User: The target is a CN hydrolase domain-containing protein from Xanthomonas arboricola.

Target sequence: MKLTAAQILSTPGQIEENISKHLDVIRLAASRGADVLVFPELSLTGYEPELAQALAVQPADQRFDQFQLASDRHGMLIAVGVPTKGAKGTEISMLCFQPGQKRTSYSKCQPPVKLIQP

Starting minibinder: EIDIIFDENKGYESKKEFKKTIKFALELALDLGDDGNFELEIIVDGKIVTVKLKMSVEYFLKLLDKQ

A model of the two together, with the target as the first chain:
């Protein structure tokens, strides 16, 4: 298994620009044969905790369909960081895209560990 | 050696915060199929740093906690 962890210099608040930056890194990781690619928390918005509530998106935001397409195309798990709107307010989430599967969302408090209940 | 693979001068999160990103990737790998051995690669601003490890994910997580 090849794990890739990326550092990325995100433009604060510019989600669409940051998506393009993520797609560039995704192409590079795919060319290197990565099975899993993980970006830092808040990588899609930049580290702007003051703006997280204002920048929070729905987990199903259609702009992220591009990550699912890339995951399917390359056979690669892709995890990106973004603030999301949850039932109890804004969450700092990792959105995970797997080939042929619905995207999943994880709080920053816990990775996808089978011991943790939903 | 984890400090060797960081380039903290690129305007990204601290070494401690990036270790959390690596920890998340390792824990996710365990959830996906835990084969005990892995190859880690770091991408920093379009630059590749390849780290090949002959150790379990669990042992590497312990090393991260000591740094």
């Amino acid at each position: 298994m090849k794990l890739t962890a990326a550092q990325i210099l995100s433009t604060p608040g510019q989600i669409e620009e940051n998506i393009s930056k993520h797609l560039d890194v995704i192409r590079l990781a795919a060319s290197r044969g990565a099975d899993v690619l993980v970006f830092p928390e808040l990588s899609l918005t930049g580290y702007e905790p003051e703006l997280a509530q204002a920048l929070a998106v729905q987990p199903a935001d259609q702009r992220f369909d591009q990550f699912q397409l890339a995951s399917d195309r390359h056979g690669m798990l892709i995890a990106v960081g973004v603030p999301t709107k949850g039932a109890k307010g804004t969450e700092i989430s990792m959105l995970c895209f797997q080939p042929g599967q619905k995207r999943t969302s994880y709080s920053k408090c816990q990775p996808p560990v089978k011991l943790i209940q939903p | 050696e984890i400090d060797i693979i960081f380039d903290e001068n690129k305007g990204y999160e601290s070494k401690k915060e990036f270790k959390k990103t690596i920890k998340f990737a390792l824990e996710l790998a365990l959830d996906l199929g835990d084969d005990g051995n892995f190859e880690l690669e770091i991408i920093v601003d379009g630059k590749i740093v390849t780290v090949k490890l002959k150790m379990s994910v669990e042992y590497f997580l312990k090393l991260l906690d000591k740094q």

All structures and binding outcomes here are computed predictions, not measurements.

The first trial takes the starting binder as the template and makes Y12->K, E41->Y and I48->V. What happens?

Advisor: Predicted binding is essentially unchanged, so the template stays. K12 loses the tyrosine's contact with target Q7. In the first strand, Y41 gives up salt bridges to target K2 and R32 but still lies against both and keeps its backbone hydrogen bonds. V48, like the isoleucine, meets target L28 and R32.

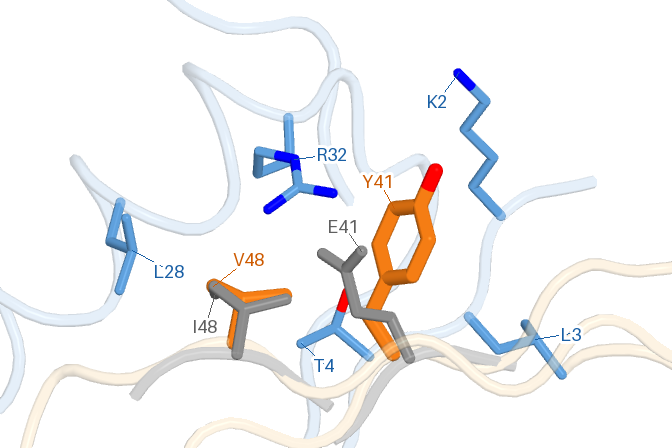
E41->Y and I48->V near target K2, T4, L28 and R32, with old side chains gray, new ones orange and target residues blue. Here and below, any dashes link polar atoms that lie close in one sampled model; only those that persist from model to model count as bonds in the text.

User: What about F6->L, F18->Y and E39->R?

Advisor: The trio is predicted to diminish binding, and no reliable pose emerges. In the template, F18 rests against target A5, A6 and Q7, F6 grazes Q7, and E39 forms a salt bridge with target K2. Arginine could repel that lysine, though its effect isn't isolated.

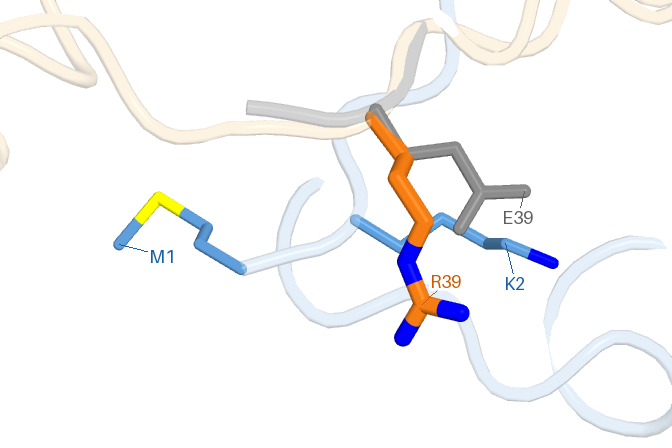
E39->R beside target M1 and K2.

User: And T21->Y with L26->F?

Advisor: These substitutions are predicted to destabilize the complex, leaving its arrangement uncertain. Both sit in the first helix, where T21 touches target V38 and L26 touches target L3. Aromatic rings may be too bulky there.

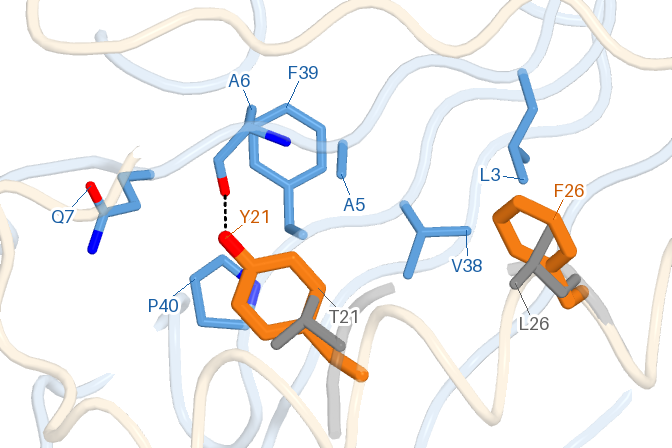
T21->Y and L26->F with target L3, A5, V38, F39 and P40.

User: How do F24->G, E27->Q and I43->L fare?

Advisor: They are predicted to diminish binding, and the binder cannot be placed reliably. Glycine removes a ring that covers target V38, M94, C96, P111 and P112, and also tends to weaken helices. The template's E27 contact with target P111 and I43 contacts around target V25, L28 and A29 may suffer too.

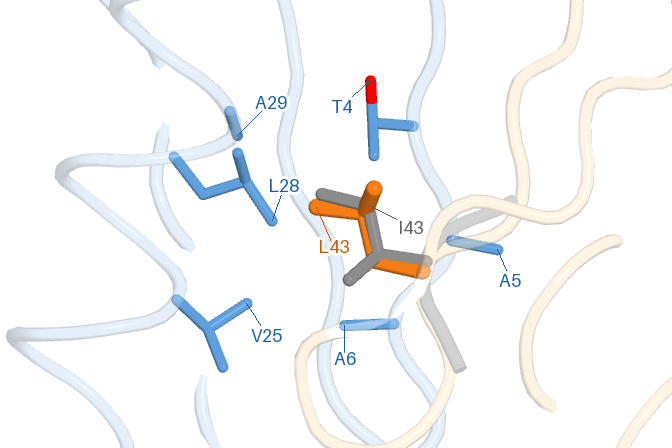
I43->L among target T4, A6, V25, L28 and A29.

User: What do G11->S, D34->Y and I42->T do?

Advisor: Together they are predicted to boost binding, and this variant becomes the template. In the loops, S11 reaches target Q7 where glycine only skimmed target L9, and Y34 meets target M1 where aspartate had no lasting partner. T42 remains marginal to target A5. Binder F24 and L28 also gain target Y106, although F24 loses V38. Broader nonpolar contact may help, but no single substitution can be credited.

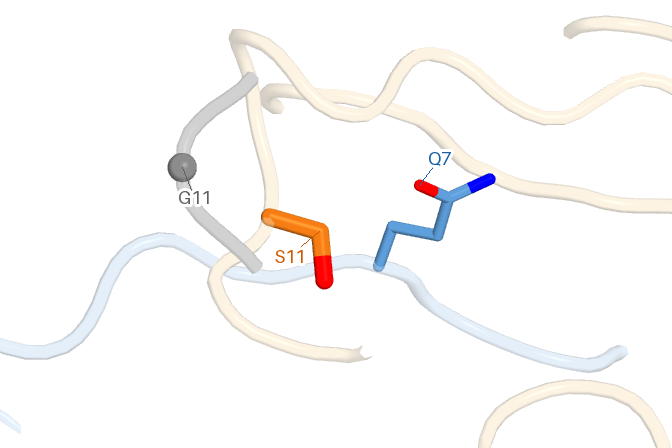
G11->S near target Q7, with the earlier binder superimposed on the variant's pose.

User: What follows from L28->G and D45->E?

Advisor: The pair is predicted to destabilize the complex severely, with no dependable pose. Binder L28 lies against target L77, C96, Y106 and P112, whereas D45 only brushes target Q7. Stripping the leucine from that hydrophobic patch is the likelier cause.

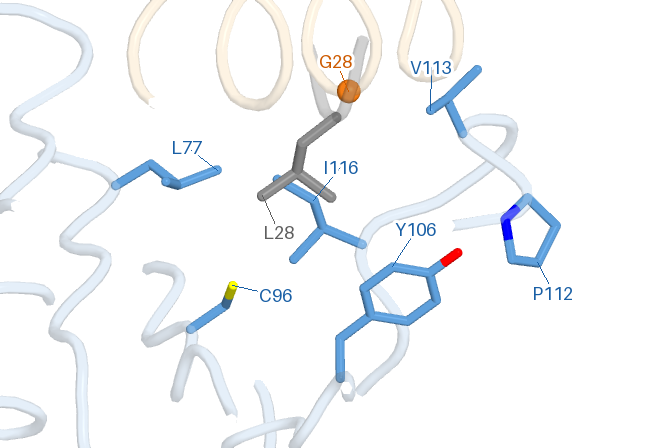
L28->G facing target L77, C96, Y106 and P112.

User: Suppose the trial is L26->W, L40->V and I48->V?

Advisor: That is predicted to diminish binding. Both leucines rest against target L3, which W26 and V40 hardly reach, while V48 retains target L28 and R32. A looser fit around L3 may be responsible.

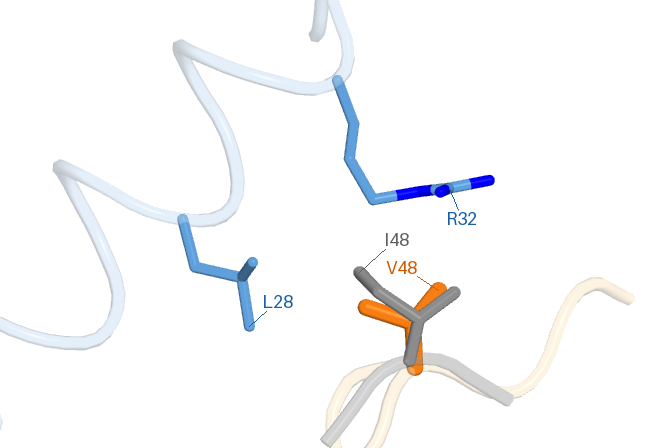
I48->V beside target L28 and R32.

User: What does F24->H do alone?

Advisor: Histidine is predicted to destabilize the complex. Phenylalanine contacts target M94, C96, Y106 and P112, but H24 only grazes target M94 and E41. The pose shifts, and binder L28 loses target C96 and Y106. This patch appears to suit a nonpolar ring better than a smaller, polar one.

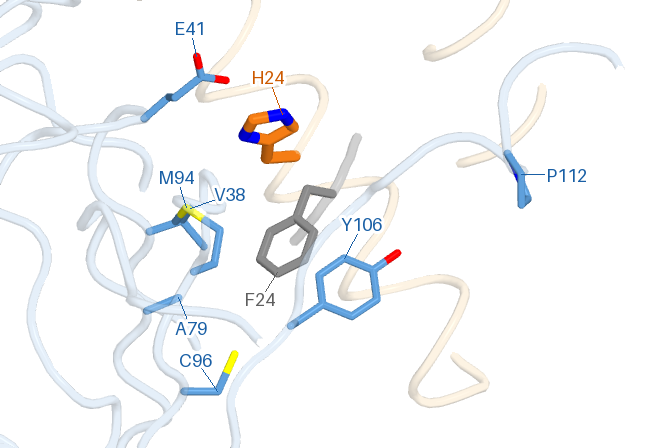
F24->H with target E41, M94, C96, Y106 and P112.

User: And E39->S?

Advisor: It is predicted to boost binding greatly and is carried into the template. E39 has already lost its starting salt bridge, leaving backbone hydrogen bonds to target M1 and L3. Serine keeps these and adds contact with target K2. The binder shifts, bringing T21 against target F39 and P40 and F24 back to V38, while I22 and L26 lose contacts. A short side chain may let the paired strands settle better.

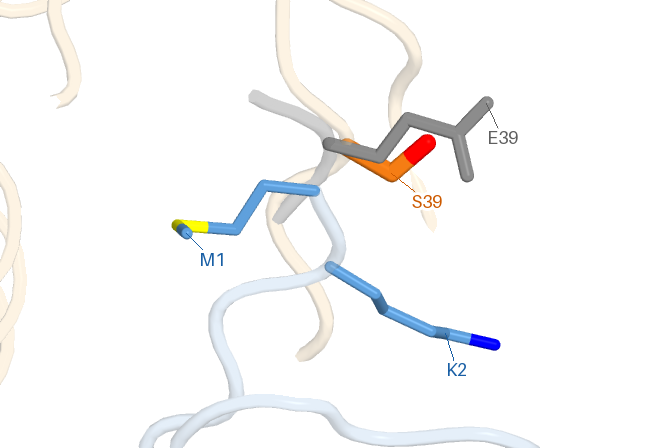
E39->S alongside target M1 and K2.

User: How does the new template take F18->Y and A29->S?

Advisor: The combination is predicted to diminish binding sharply. Y18 keeps target A5 and Q7 but loses A6, and binder residue 29 trades target L3 for M1. Binder T21 also leaves target F39 and P40. Each substitution adds a hydroxyl to a largely nonpolar interface, which may be costly to bury.

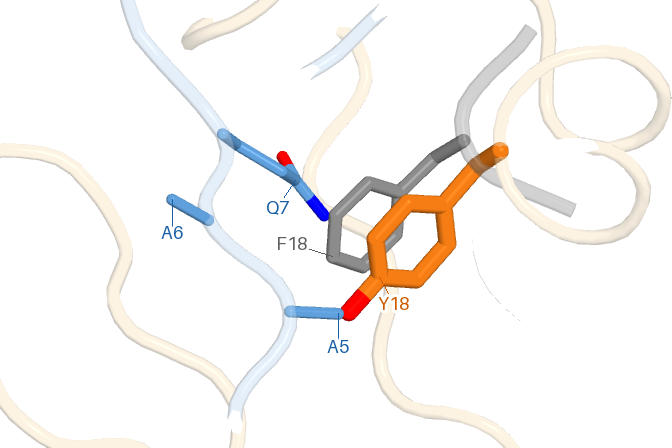
F18->Y next to target A5, A6 and Q7.

User: What about E41->L with V44->D?

Advisor: They are predicted to destabilize the complex greatly. As the pose shifts, binder position 41 loses its salt bridges to target K2 and R32 and its backbone bonds to L3 and A5, touching only target T4 and A29. D44 loses valine's contact with target Q7. Aspartate is a poor strand former, so disrupted pairing is a plausible explanation.

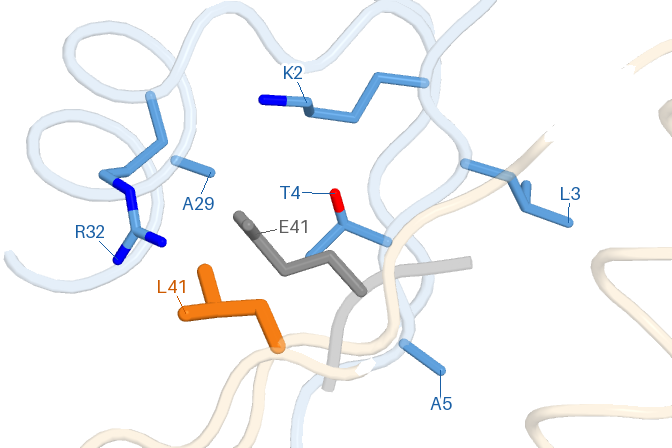
E41->L among target K2, L3, T4, A5, A29 and R32.

User: What comes of E17->V and A25->F?

Advisor: This pair is predicted to diminish binding substantially. V17 removes a negative charge near target E41, and F25 extends alanine's contact with target V38 to L3 and V36. Yet the binder moves, with T21 losing target F39 and F24 losing V38. The large ring may wedge the helix out of place.

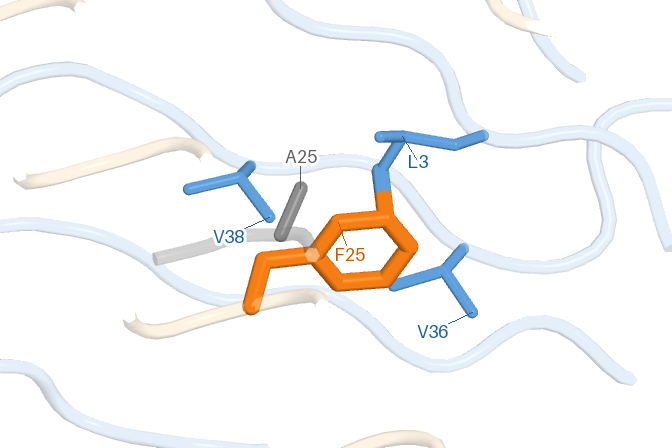
A25->F against target L3, V36 and V38.

User: And F60->M, in the second helix?

Advisor: It is predicted to destabilize the complex markedly. Neither side chain steadily touches the target, though binder L32 loses target L77 and binder E41 loses target T4. The contacts explain little; phenylalanine may support the binder's own fold.

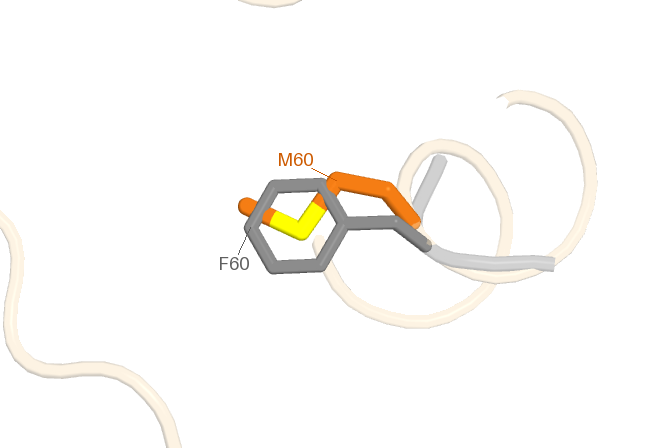
F60->M, with no target residue close enough to be drawn.

User: How about L40->F and I43->L?

Advisor: Together they are predicted to diminish binding greatly. F40 adds target A5 to leucine's contact with L3, and L43 keeps isoleucine's partners and backbone bonds. However, binder F18 loses target A6, and T21 loses target F39 and P40. Extra bulk on the strand may displace the helix.

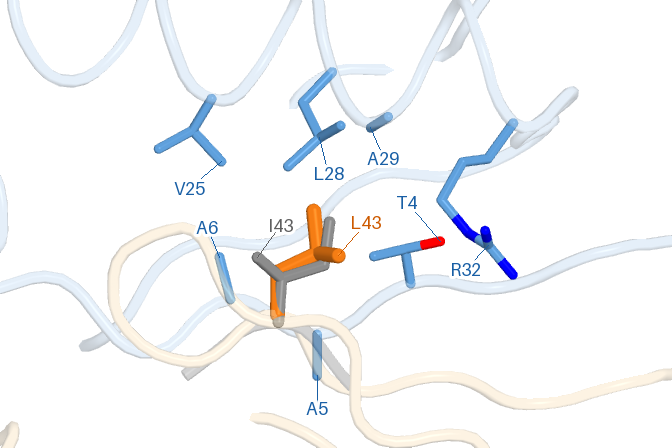
I43->L with target T4, A6, V25, L28, A29 and R32.

User: What happens with L28->F, A29->L and I48->Y?

Advisor: The set is predicted to destabilize the complex severely, and no trustworthy pose results. In the template, binder L28 meets target C96 and Y106, binder A29 meets target L3, and I48 meets target L28 and R32. All three grow, which suggests crowding.

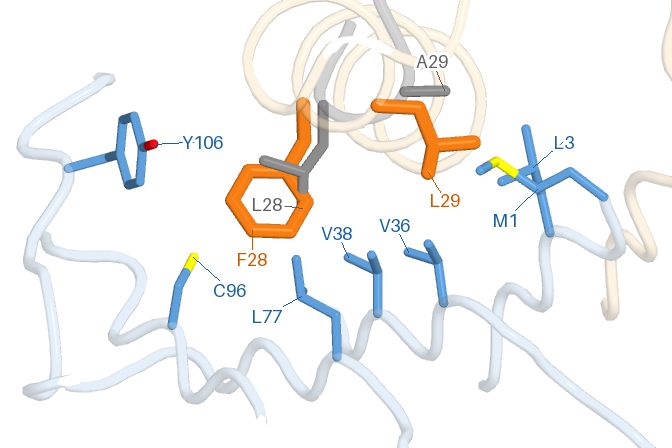
L28->F and A29->L near target L3, L77, C96 and Y106, with the variant overlaid on the template's pose.

User: What does D35->K do?

Advisor: This charge reversal is predicted to diminish binding sharply. The loop position has no stable target partner before or after, although binder A29, S39 and E41 lose contacts with target L3, K2 and T4, respectively. The cause is unclear, perhaps involving loop shape or overall charge.

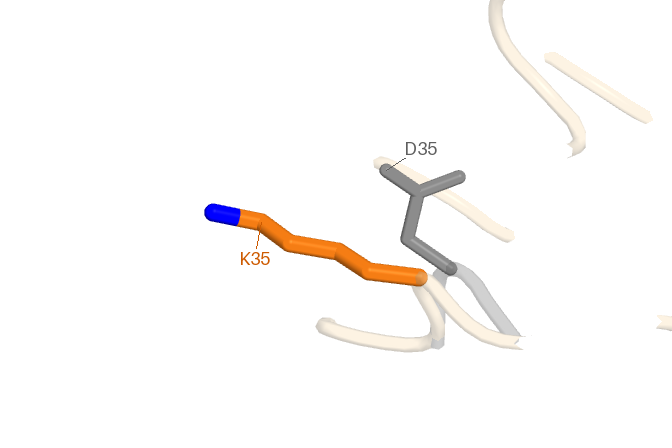
D35->K, with no target residue near enough to show.

User: And F38->H with D45->E?

Advisor: They are predicted to destabilize the complex greatly, leaving the binder's position unresolved. F38, in the first strand, lies against target L3, while D45 just skims target Q7. A polar histidine may cover that leucine poorly, but the two effects cannot be separated.

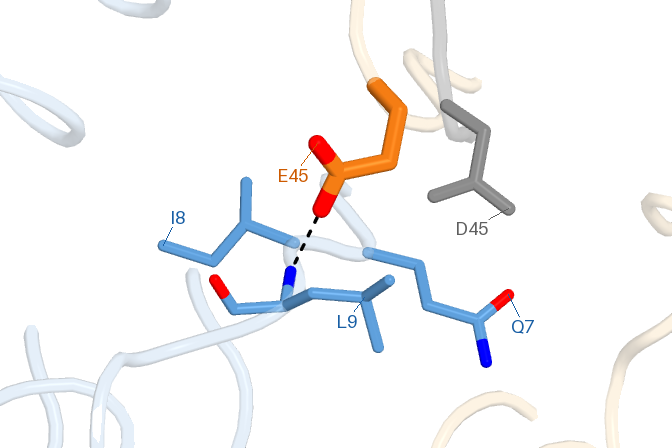
D45->E near target Q7, I8 and L9.

User: What if D45->E comes with E41->L?

Advisor: That pairing is predicted to diminish binding. L41 keeps the backbone bonds and contacts with target K2, T4 and R32, but cannot form salt bridges. E45 still only brushes target Q7. The earlier Y41 variant lost those bridges without a net penalty, so charge alone may not explain this.

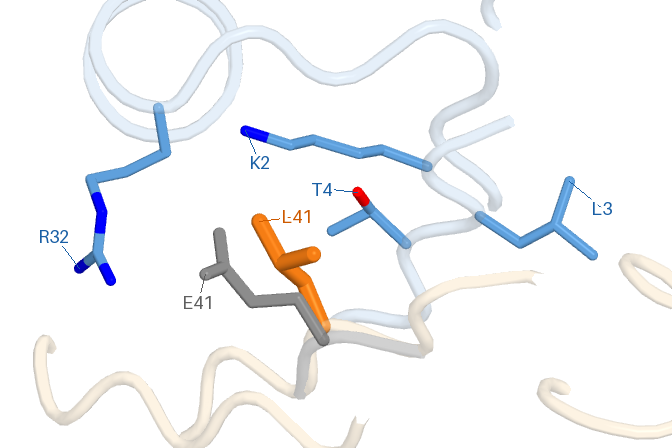
E41->L beside target K2, L3, T4 and R32.

User: What about I5->P and F18->L?

Advisor: These substitutions are predicted to stabilize the complex, and both enter the template. Loop position 5 stays clear of the target, while L18 keeps target A5 and Q7 and gives up A6. Binder S14 and E17 gain hydrogen bonds to Q7, and E17 reaches target P40. Leucine may let the helix approach more closely, or proline may stiffen the loop; neither is tested alone.

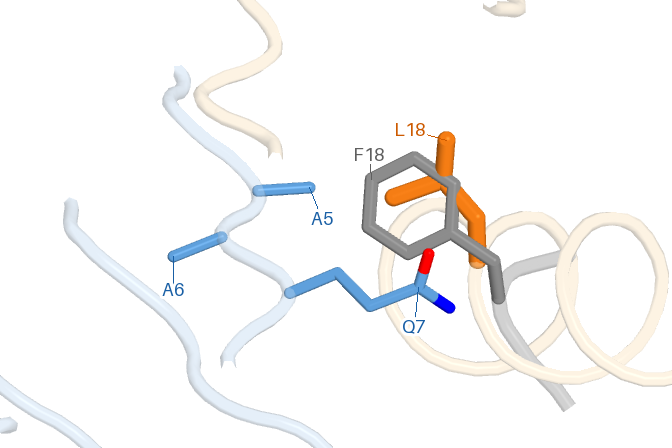
F18->L next to target A5, A6 and Q7.

User: Which design is best overall?

Advisor: The one carrying I5->P, G11->S, F18->L, D34->Y, E39->S and I42->T, which is predicted to bind far better than the start.

Final sequence: EIDIPFDENKSYESKKELKKTIKFALELALDLGYDGNFSLETIVDGKIVTVKLKMSVEYFLKLLDKQ

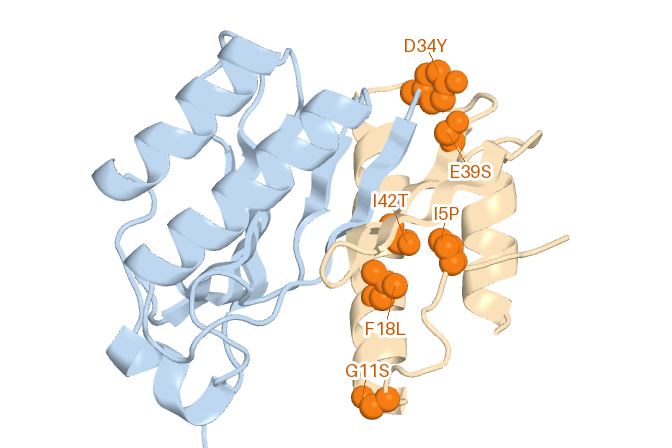
The whole final complex, with the target pale blue, the binder pale orange and side chains that differ from the start as orange spheres.

User: What does this target want from a binder?

Advisor: The predictions favor a strand paired with the target's first residues, backed by a helix covering its hydrophobic surface. Binder positions 39, 41 and 43 supply backbone hydrogen bonds to target M1, L3, A5 and Q7. Serine suits 39, the clearest single gain. The best design also keeps E41 between target K2 and R32, I43 and I48 against the target's helix, F38 over target L3 and V44 at Q7, with Y34 meeting target M1.

On the binder's helix, the predictions favor nonpolar F24 and L28 against the patch around target L77, M94, C96 and Y106, with compact residues at 21, 25 and 29. L18, S14 and E17 gather around target Q7, the latter two through hydrogen bonds.

They disfavor histidine at 24 and, judging from combined substitutions, glycine at 24 or 28, histidine at 38, aspartate at 44, and added bulk at 21, 25, 26, 29 or 40. F60 and D35 are also best retained, since replacing either is predicted to diminish binding greatly even without direct target contact.